The target is an ABM domain-containing protein from Chloroflexota.

Target sequence: MAAISRTVISIKEGKMGDAYQLVDAQSHLASEIDGMIGFLVAQTGENELTVMGVYETTKAAETATPVVMQAMGTMASLMEGEPNRGIYPGVWFSE

Starting nanobody, numbered sequentially along the chain: EVQLVESGGGVVQPGGSLRLSCVASRIIVSLYMMAWYRQTPGNQRDWLATIFPDGGTNYADSVKGRFTVSRDNAKNTVYLQMNSLRPEDTALYYCRDSDRDYWGQGTLVTVSS

Backbone model:
């Protein structure tokens, strides 16, 4: 069963541009994580990013958490609060 | 089976310092987001500080410059160094694995003259 991670990140006022640069630096993360199909980053509010990862299995998503959070740590000083992360079973579709 | 045990709380005068410890078992603290929270009676838990696997840290404005989160990977322990304590810092302090939502039982800090 496929899995989707959702990580909601609040960004400090005036820091969204810096956050985008750090997100862009992680663009190849999907090729480095076993069982990750891909990931999306959306700006879901003026000072909010939502990162969604798509994984082949729930176990792949859980096993990836340390590596994902190591990458998230590069943005720690730009965040308001801590990220809110969950892993959910789900489906995804592509052409 | 994950267990987080806080210690180091106590009674301290305003302007004093304390270091809280969170000893973890069945989890490696350097692989996950580890955080400190506090709670006063009748209120929700307030986030204070987070340390990420790469060592990055972030702090609530109310404690920035006074509190420092750190860890000792060899001891599998997360610390909260609290300086310049104020009566408003009186609370039950919790350690959290923020990735898996595990909490310790808390350690009480009382700041009073």

Every structure and every effect on binding described here is computed, and none is measured.

The first candidate makes two edits in the binder's CDR3, serine 98 to threonine and aspartate 99 to glutamate. Ser98 hydrogen-bonds to the target's Glu82, and Asp99 rests against its helical residues Thr65 and Met69. Computed binding goes down sharply. No reliable bound structure emerges; the larger side chains may crowd the interface, but neither edit can be blamed alone.

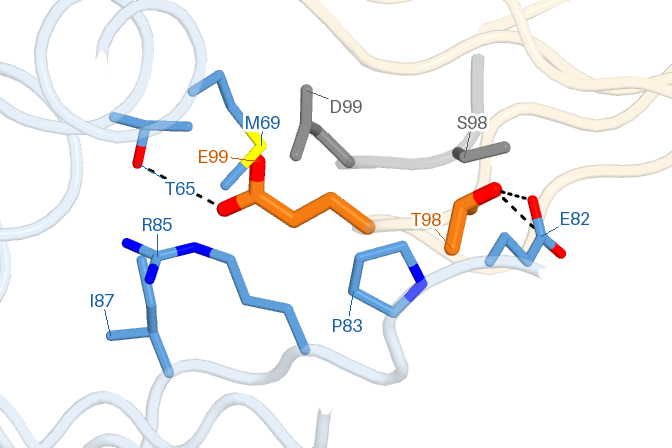
Serine 98 to threonine and aspartate 99 to glutamate near target Thr65, Met69 and Glu82, with old side chains gray, new ones orange and target residues blue. Each close-up shows one of several predicted models, with close polar atoms joined by dashes; only those that persist from model to model count as bonds in the text.

The second candidate changes phenylalanine 52 to tryptophan in CDR2. Phe52 lies across a nonpolar patch of the target, formed by Met72, Gly73 and Ala76 in helix and Met79 and Pro83 in a loop. The predicted loss is large, and the binder cannot be placed with confidence. Tryptophan is also aromatic, so its extra bulk is the likely difficulty.

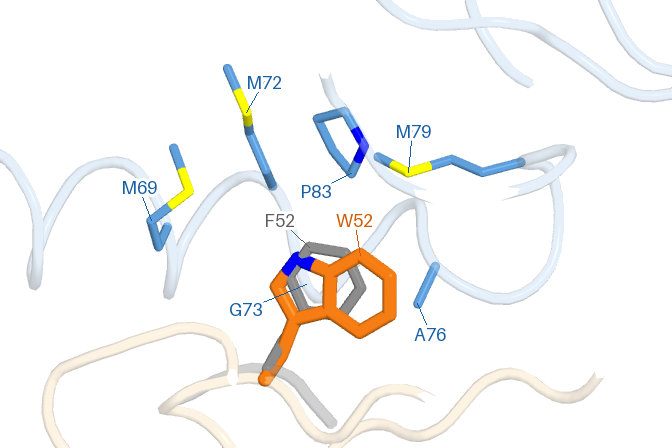
Phenylalanine 52 to tryptophan, with target Met72, Gly73, Ala76, Met79 and Pro83.

Next comes aspartate 54 to glutamine, at a CDR2 position touching the target's Gln70 and Gly73. The modelled interaction gets weaker. Gln54 keeps only the Gln70 contact, and the binder's Asp99 loses touch with target Met69. A longer side chain may sit less snugly beside Gly73, where the helix backbone is exposed.

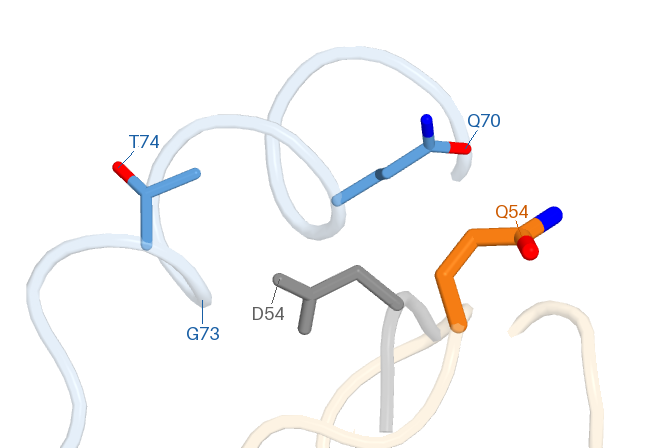
Aspartate 54 to glutamine, beside target Gln70, Gly73 and Thr74.

Another candidate changes phenylalanine 52 to arginine, replacing the ring that covers target Met72 and Met79. Computed binding drops steeply, leaving no dependable picture of the complex. Burying a charge among nonpolar groups is probably costly.

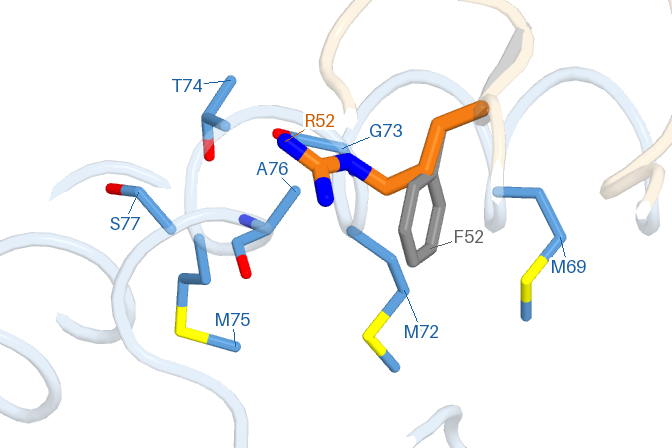
Phenylalanine 52 to arginine, overlaid on the parent's pose near target Met69, Met72, Gly73 and Ala76.

The fifth candidate pairs phenylalanine 52 to leucine with glycine 56 to arginine. Phe52 covers the nonpolar patch, while Gly56, also in CDR2, only grazes target Gly73 and Ala76. The result is a large predicted loss, with the binder's placement uncertain. Leucine may cover too little surface, or arginine may crowd the helix.

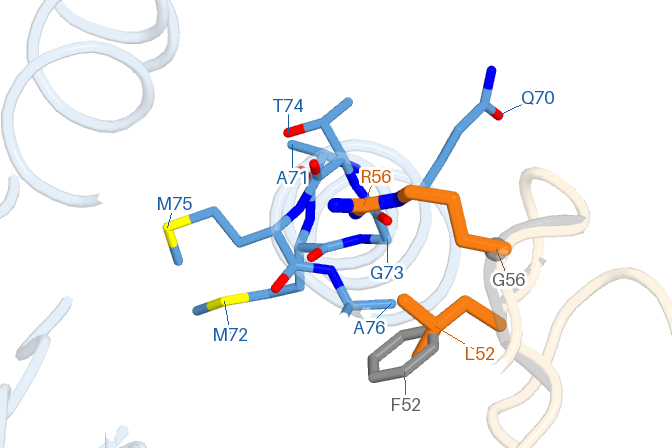
Phenylalanine 52 to leucine and glycine 56 to arginine, overlaid on the parent's pose near target Met72, Gly73 and Ala76.

The sixth candidate changes glycine 56 to asparagine, adding a side chain where the binder just brushes target Gly73 and Ala76. Computed binding goes up. Asn56 settles against Gly73 and hydrogen-bonds to its backbone, which plausibly explains the gain: a glycine on the target leaves the main chain within reach of a short amide. This candidate becomes the parent sequence, on which further edits are made.

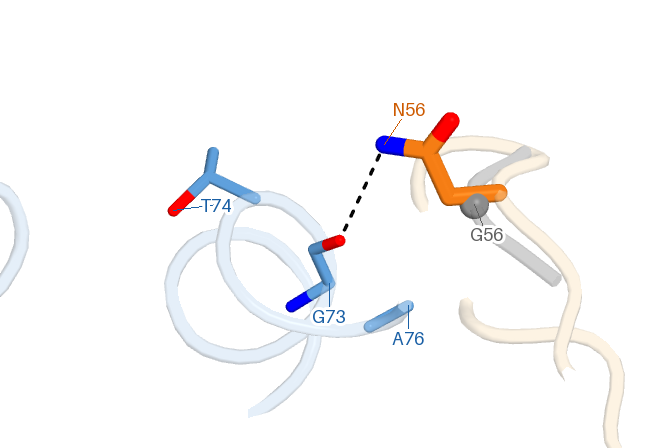
Glycine 56 to asparagine, with target Gly73, Thr74 and Ala76.

In CDR1, tyrosine 32 to tryptophan replaces a ring that leans on the target's Thr65 and Pro66. The modelled interaction is essentially unchanged, and the parent sequence keeps tyrosine. Trp32 touches the same two residues, although the binder's Asn58 loses its hydrogen bond to the backbone of target Gly81. Either ring seems able to cover this part of the helix.

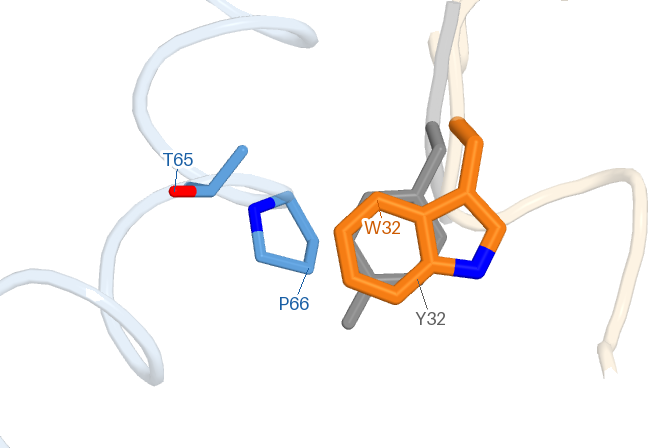
Tyrosine 32 to tryptophan, beside target Thr65 and Pro66.

The next edit is proline 53 to valine, at a CDR2 residue in contact with target Met69 and Gln70. Computed binding falls a long way, and no trustworthy complex is predicted. Proline restricts the backbone, so it may hold the loop in a shape that presents its neighbour Phe52 to the target.

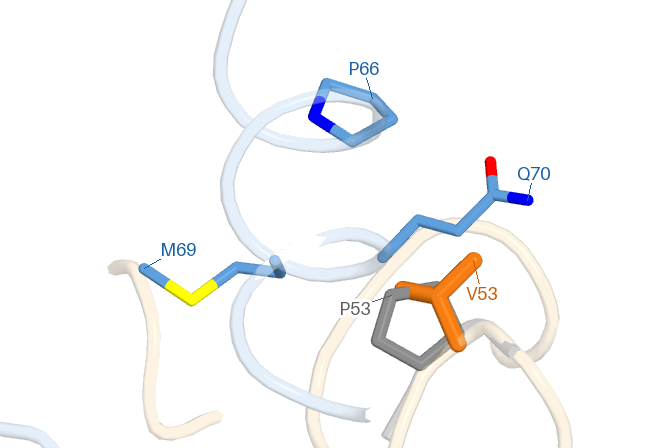
Proline 53 to valine, with target Pro66, Met69 and Gln70.

The ninth candidate combines leucine 31 to tyrosine with aspartate 54 to asparagine. Leu31, in CDR1, touches target Pro66, and Asp54 touches target Gln70 and Gly73. There is a predicted gain, and both edits join Asn56 in the parent sequence. The new residues keep the same partners, while Asn56 retains its hydrogen bond but loses its packing against Gly73, so the contacts do not explain the gain. An aromatic ring may stack better on proline, or a neutral amide may be easier to bury than a carboxylate, but neither edit is tested alone.

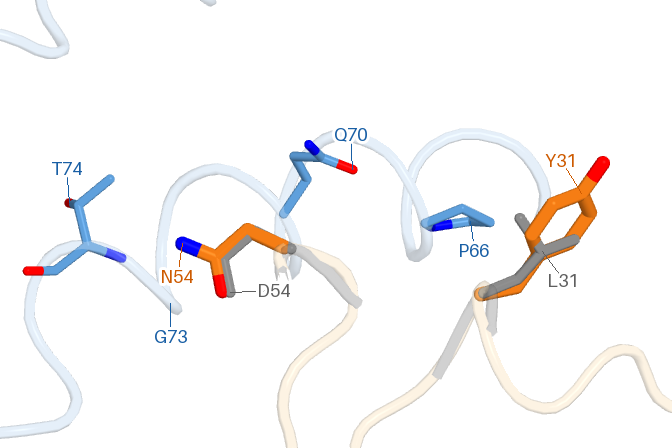
Leucine 31 to tyrosine and aspartate 54 to asparagine, near target Pro66, Gln70 and Gly73.

Proline 53 to lysine returns to the binder residue lying against target Met69 and Gln70. The modelled interaction gets much weaker, with no clear bound arrangement. Since both nonpolar valine and charged lysine fare poorly, the likely common cause is removal of the proline ring.

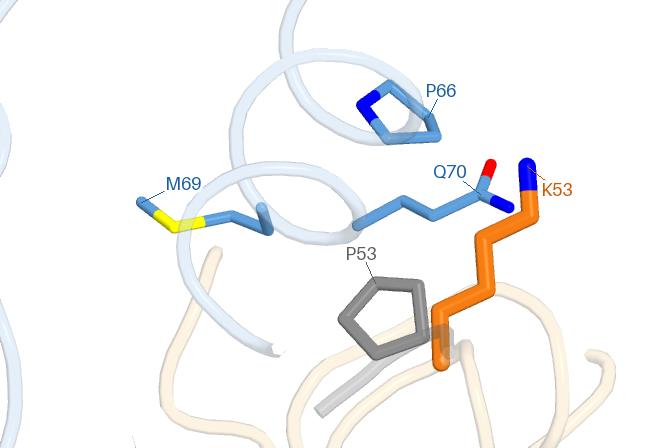
Proline 53 to lysine, with target Pro66, Met69 and Gln70.

The following candidate changes asparagine 54 to histidine, where the amide meets target Gln70 and Gly73. A large predicted loss follows. His54 touches only Gln70. Elsewhere in the binder, Asn56 trades its hydrogen bond to Gly73 for simple packing, and Tyr32 loses target Pro66. The ring may be too bulky, nudging the binder out of register with the helix.

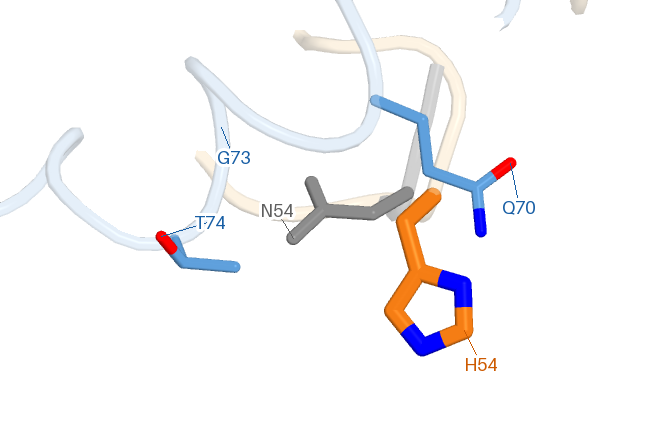
Asparagine 54 to histidine, beside target Gln70, Gly73 and Thr74.

Tyrosine 32 to threonine comes together with asparagine 54 to leucine. On the target, Tyr32 covers Thr65 and Pro66, and Asn54 meets Gln70 and Gly73. Computed binding goes far down. Thr32 makes no lasting contact, and Leu54 reaches only Gln70. The binder's Asn56 regains packing on Gly73, but Tyr31 leaves Pro66 and Asn58 loses its bond to target Gly81. Threonine is probably too short to replace the ring, though leucine may share the blame.

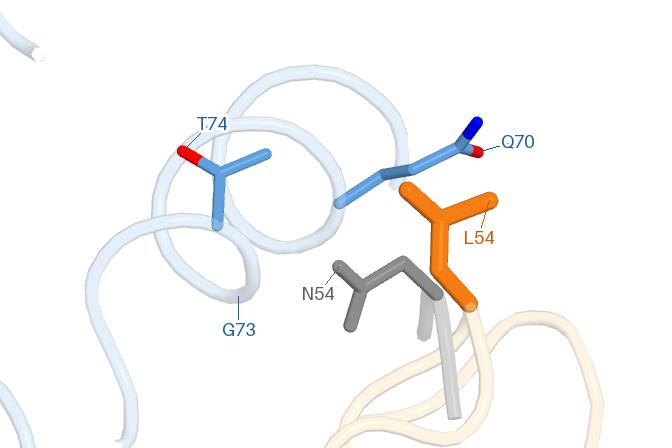
Asparagine 54 to leucine, beside target Gln70, Gly73 and Thr74.

A related candidate changes tyrosine 32 to arginine and asparagine 54 to glutamine, altering those same contacts along the target helix. The modelled interaction weakens greatly. Arg32 finds no stable partner, Gln54 holds target Gln70 without Gly73, and Asn58 again loses its bond to target Gly81. Glutamine gives a predicted loss on its own in the starting sequence, and removing the ring at position 32 probably adds to the cost.

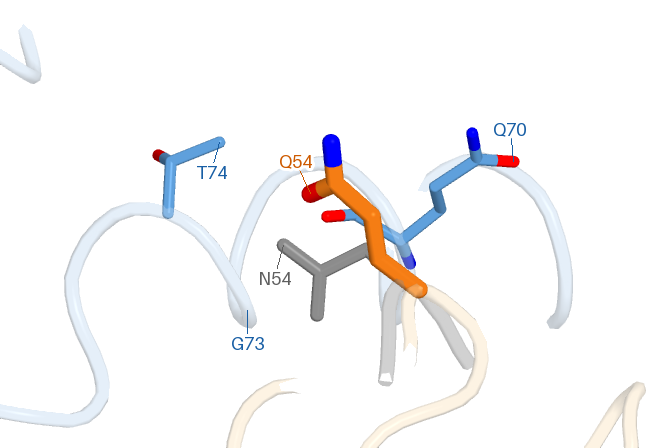
Asparagine 54 to glutamine, beside target Gln70, Gly73 and Thr74.

Phenylalanine 52 to tryptophan is now made in the current parent sequence, where Phe52 still covers the nonpolar patch. The predicted loss is again large. This time the contacts can be read: Trp52 keeps all of phenylalanine's partners, and both it and the binder's Asp99 pick up target Met69. However, Tyr32 loses target Pro66, and Asn58 loses its hydrogen bond to the backbone of target Met79. The larger ring appears to win local contact by displacing other parts of the interface.

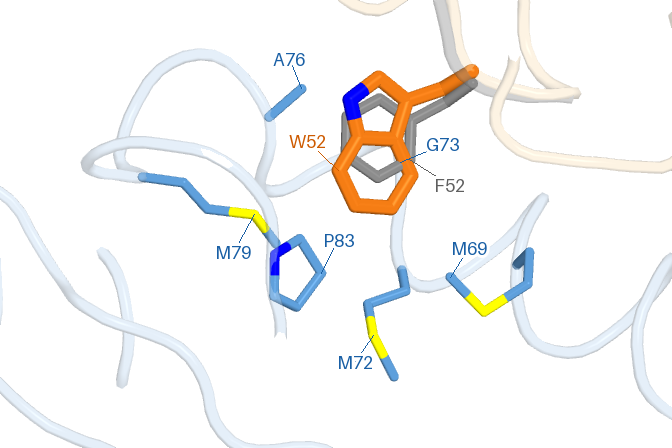
Phenylalanine 52 to tryptophan, among target Met69, Met72, Ala76, Met79 and Pro83.

The next candidate joins asparagine 54 to serine with asparagine 56 to tyrosine. Asn54 touches target Gln70 and Gly73, and Asn56 hydrogen-bonds to the Gly73 backbone. Computed binding declines heavily, and the model settles on no convincing complex. Tyrosine is unlikely to reproduce the short amide's bond, and serine may offer too little surface, but their effects cannot be separated.

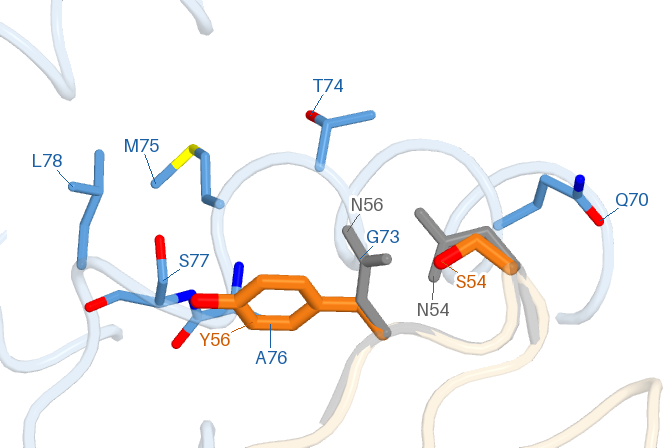
Asparagine 54 to serine and asparagine 56 to tyrosine, overlaid on the parent's pose near target Gln70, Gly73 and Ala76.

Threonine 57 to valine is paired with arginine 96 to tyrosine. Thr57, in CDR2, only skims target Ala76, whereas Arg96, in CDR3, forms a salt bridge with target Glu82. The modelled interaction becomes far weaker, and its geometry is uncertain. The likelier cause is that Glu82 loses its positive partner, although the valine may contribute.

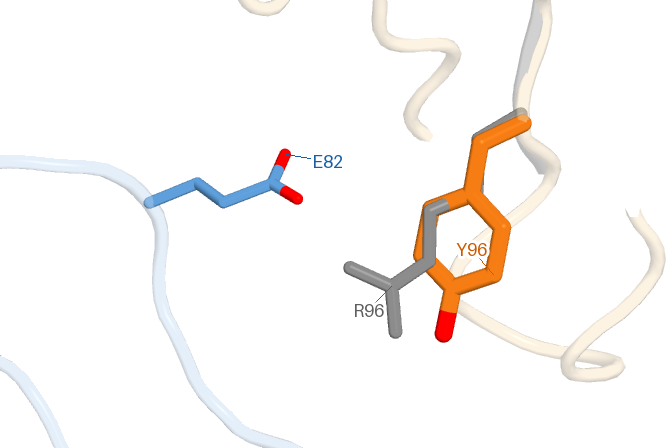
Arginine 96 to tyrosine, overlaid on the parent's pose beside target Glu82.

Phenylalanine 52 to glycine removes the side chain spanning the target's helix and loop, from Met72 to Pro83. Computed binding goes down greatly, with no credible placement of the binder. The nonpolar patch is presumably left uncovered, and CDR2 may also become more flexible.

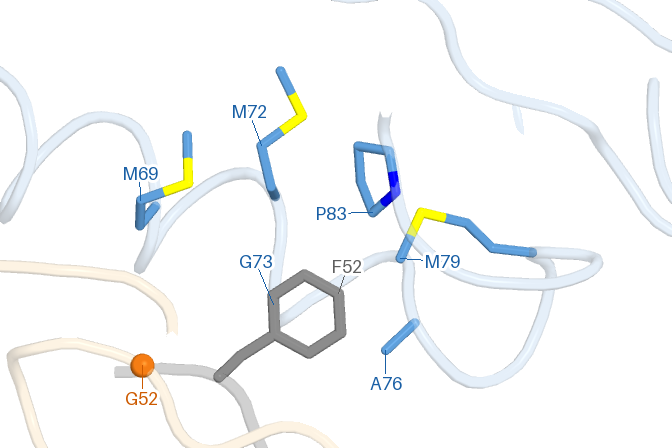
Phenylalanine 52 to glycine, with target Met72, Gly73, Ala76, Met79 and Pro83.

Tyrosine 31 to threonine edits the CDR1 ring resting on target Pro66. The result is a predicted loss. Thr31 still touches Pro66, but the binder's Asn58 loses its bond to target Gly81. A small side chain probably covers the proline less fully than a ring does.

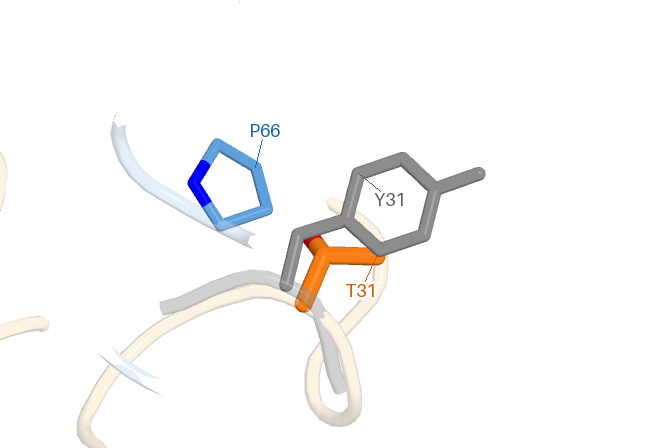
Tyrosine 31 to threonine, beside target Pro66.

The best design overall is the ninth candidate, carrying leucine 31 to tyrosine, aspartate 54 to asparagine and glycine 56 to asparagine. Its computed binding is far stronger than that of the starting nanobody, and its interface is predicted with confidence.

Final sequence: EVQLVESGGGVVQPGGSLRLSCVASRIIVSYYMMAWYRQTPGNQRDWLATIFPNGNTNYADSVKGRFTVSRDNAKNTVYLQMNSLRPEDTALYYCRDSDRDYWGQGTLVTVSS

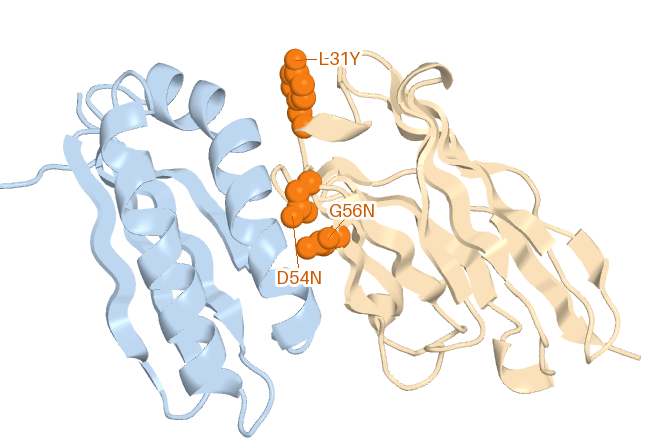
The whole final complex, with the target pale blue, the binder pale orange and the side chains that differ from the start as orange spheres.

The predictions favor a binder that covers the target's nonpolar patch around Met72 and Met79 with Phe52 and keeps Pro53 beside it. Near target Gly73 they favor short, neutral amides, with Asn54 against the helix and Asn56 bonded to its backbone. Around target Thr65 and Pro66 they favor aromatic rings: tyrosine at binder position 31, and tyrosine or tryptophan at 32.

On the target's loop, the favored design pairs Glu82 with the binder's Arg96 and surrounds it with hydrogen bonds from Tyr37, Thr50 and Ser98. The binder's Asn58 bonds to the backbone of target Met79 and Gly81, while its Met33 and Trp47 add packing. Of these binder residues, only Arg96 and Ser98 are edited, and never alone, so their individual importance is inferred from the modelled contacts.

The predictions argue against resizing or charging position 52, replacing Pro53, putting anything bulkier than asparagine at 54, or giving up the CDR1 rings. They also suggest caution with large residues at 56 and with any edit that disturbs the polar network around target Glu82.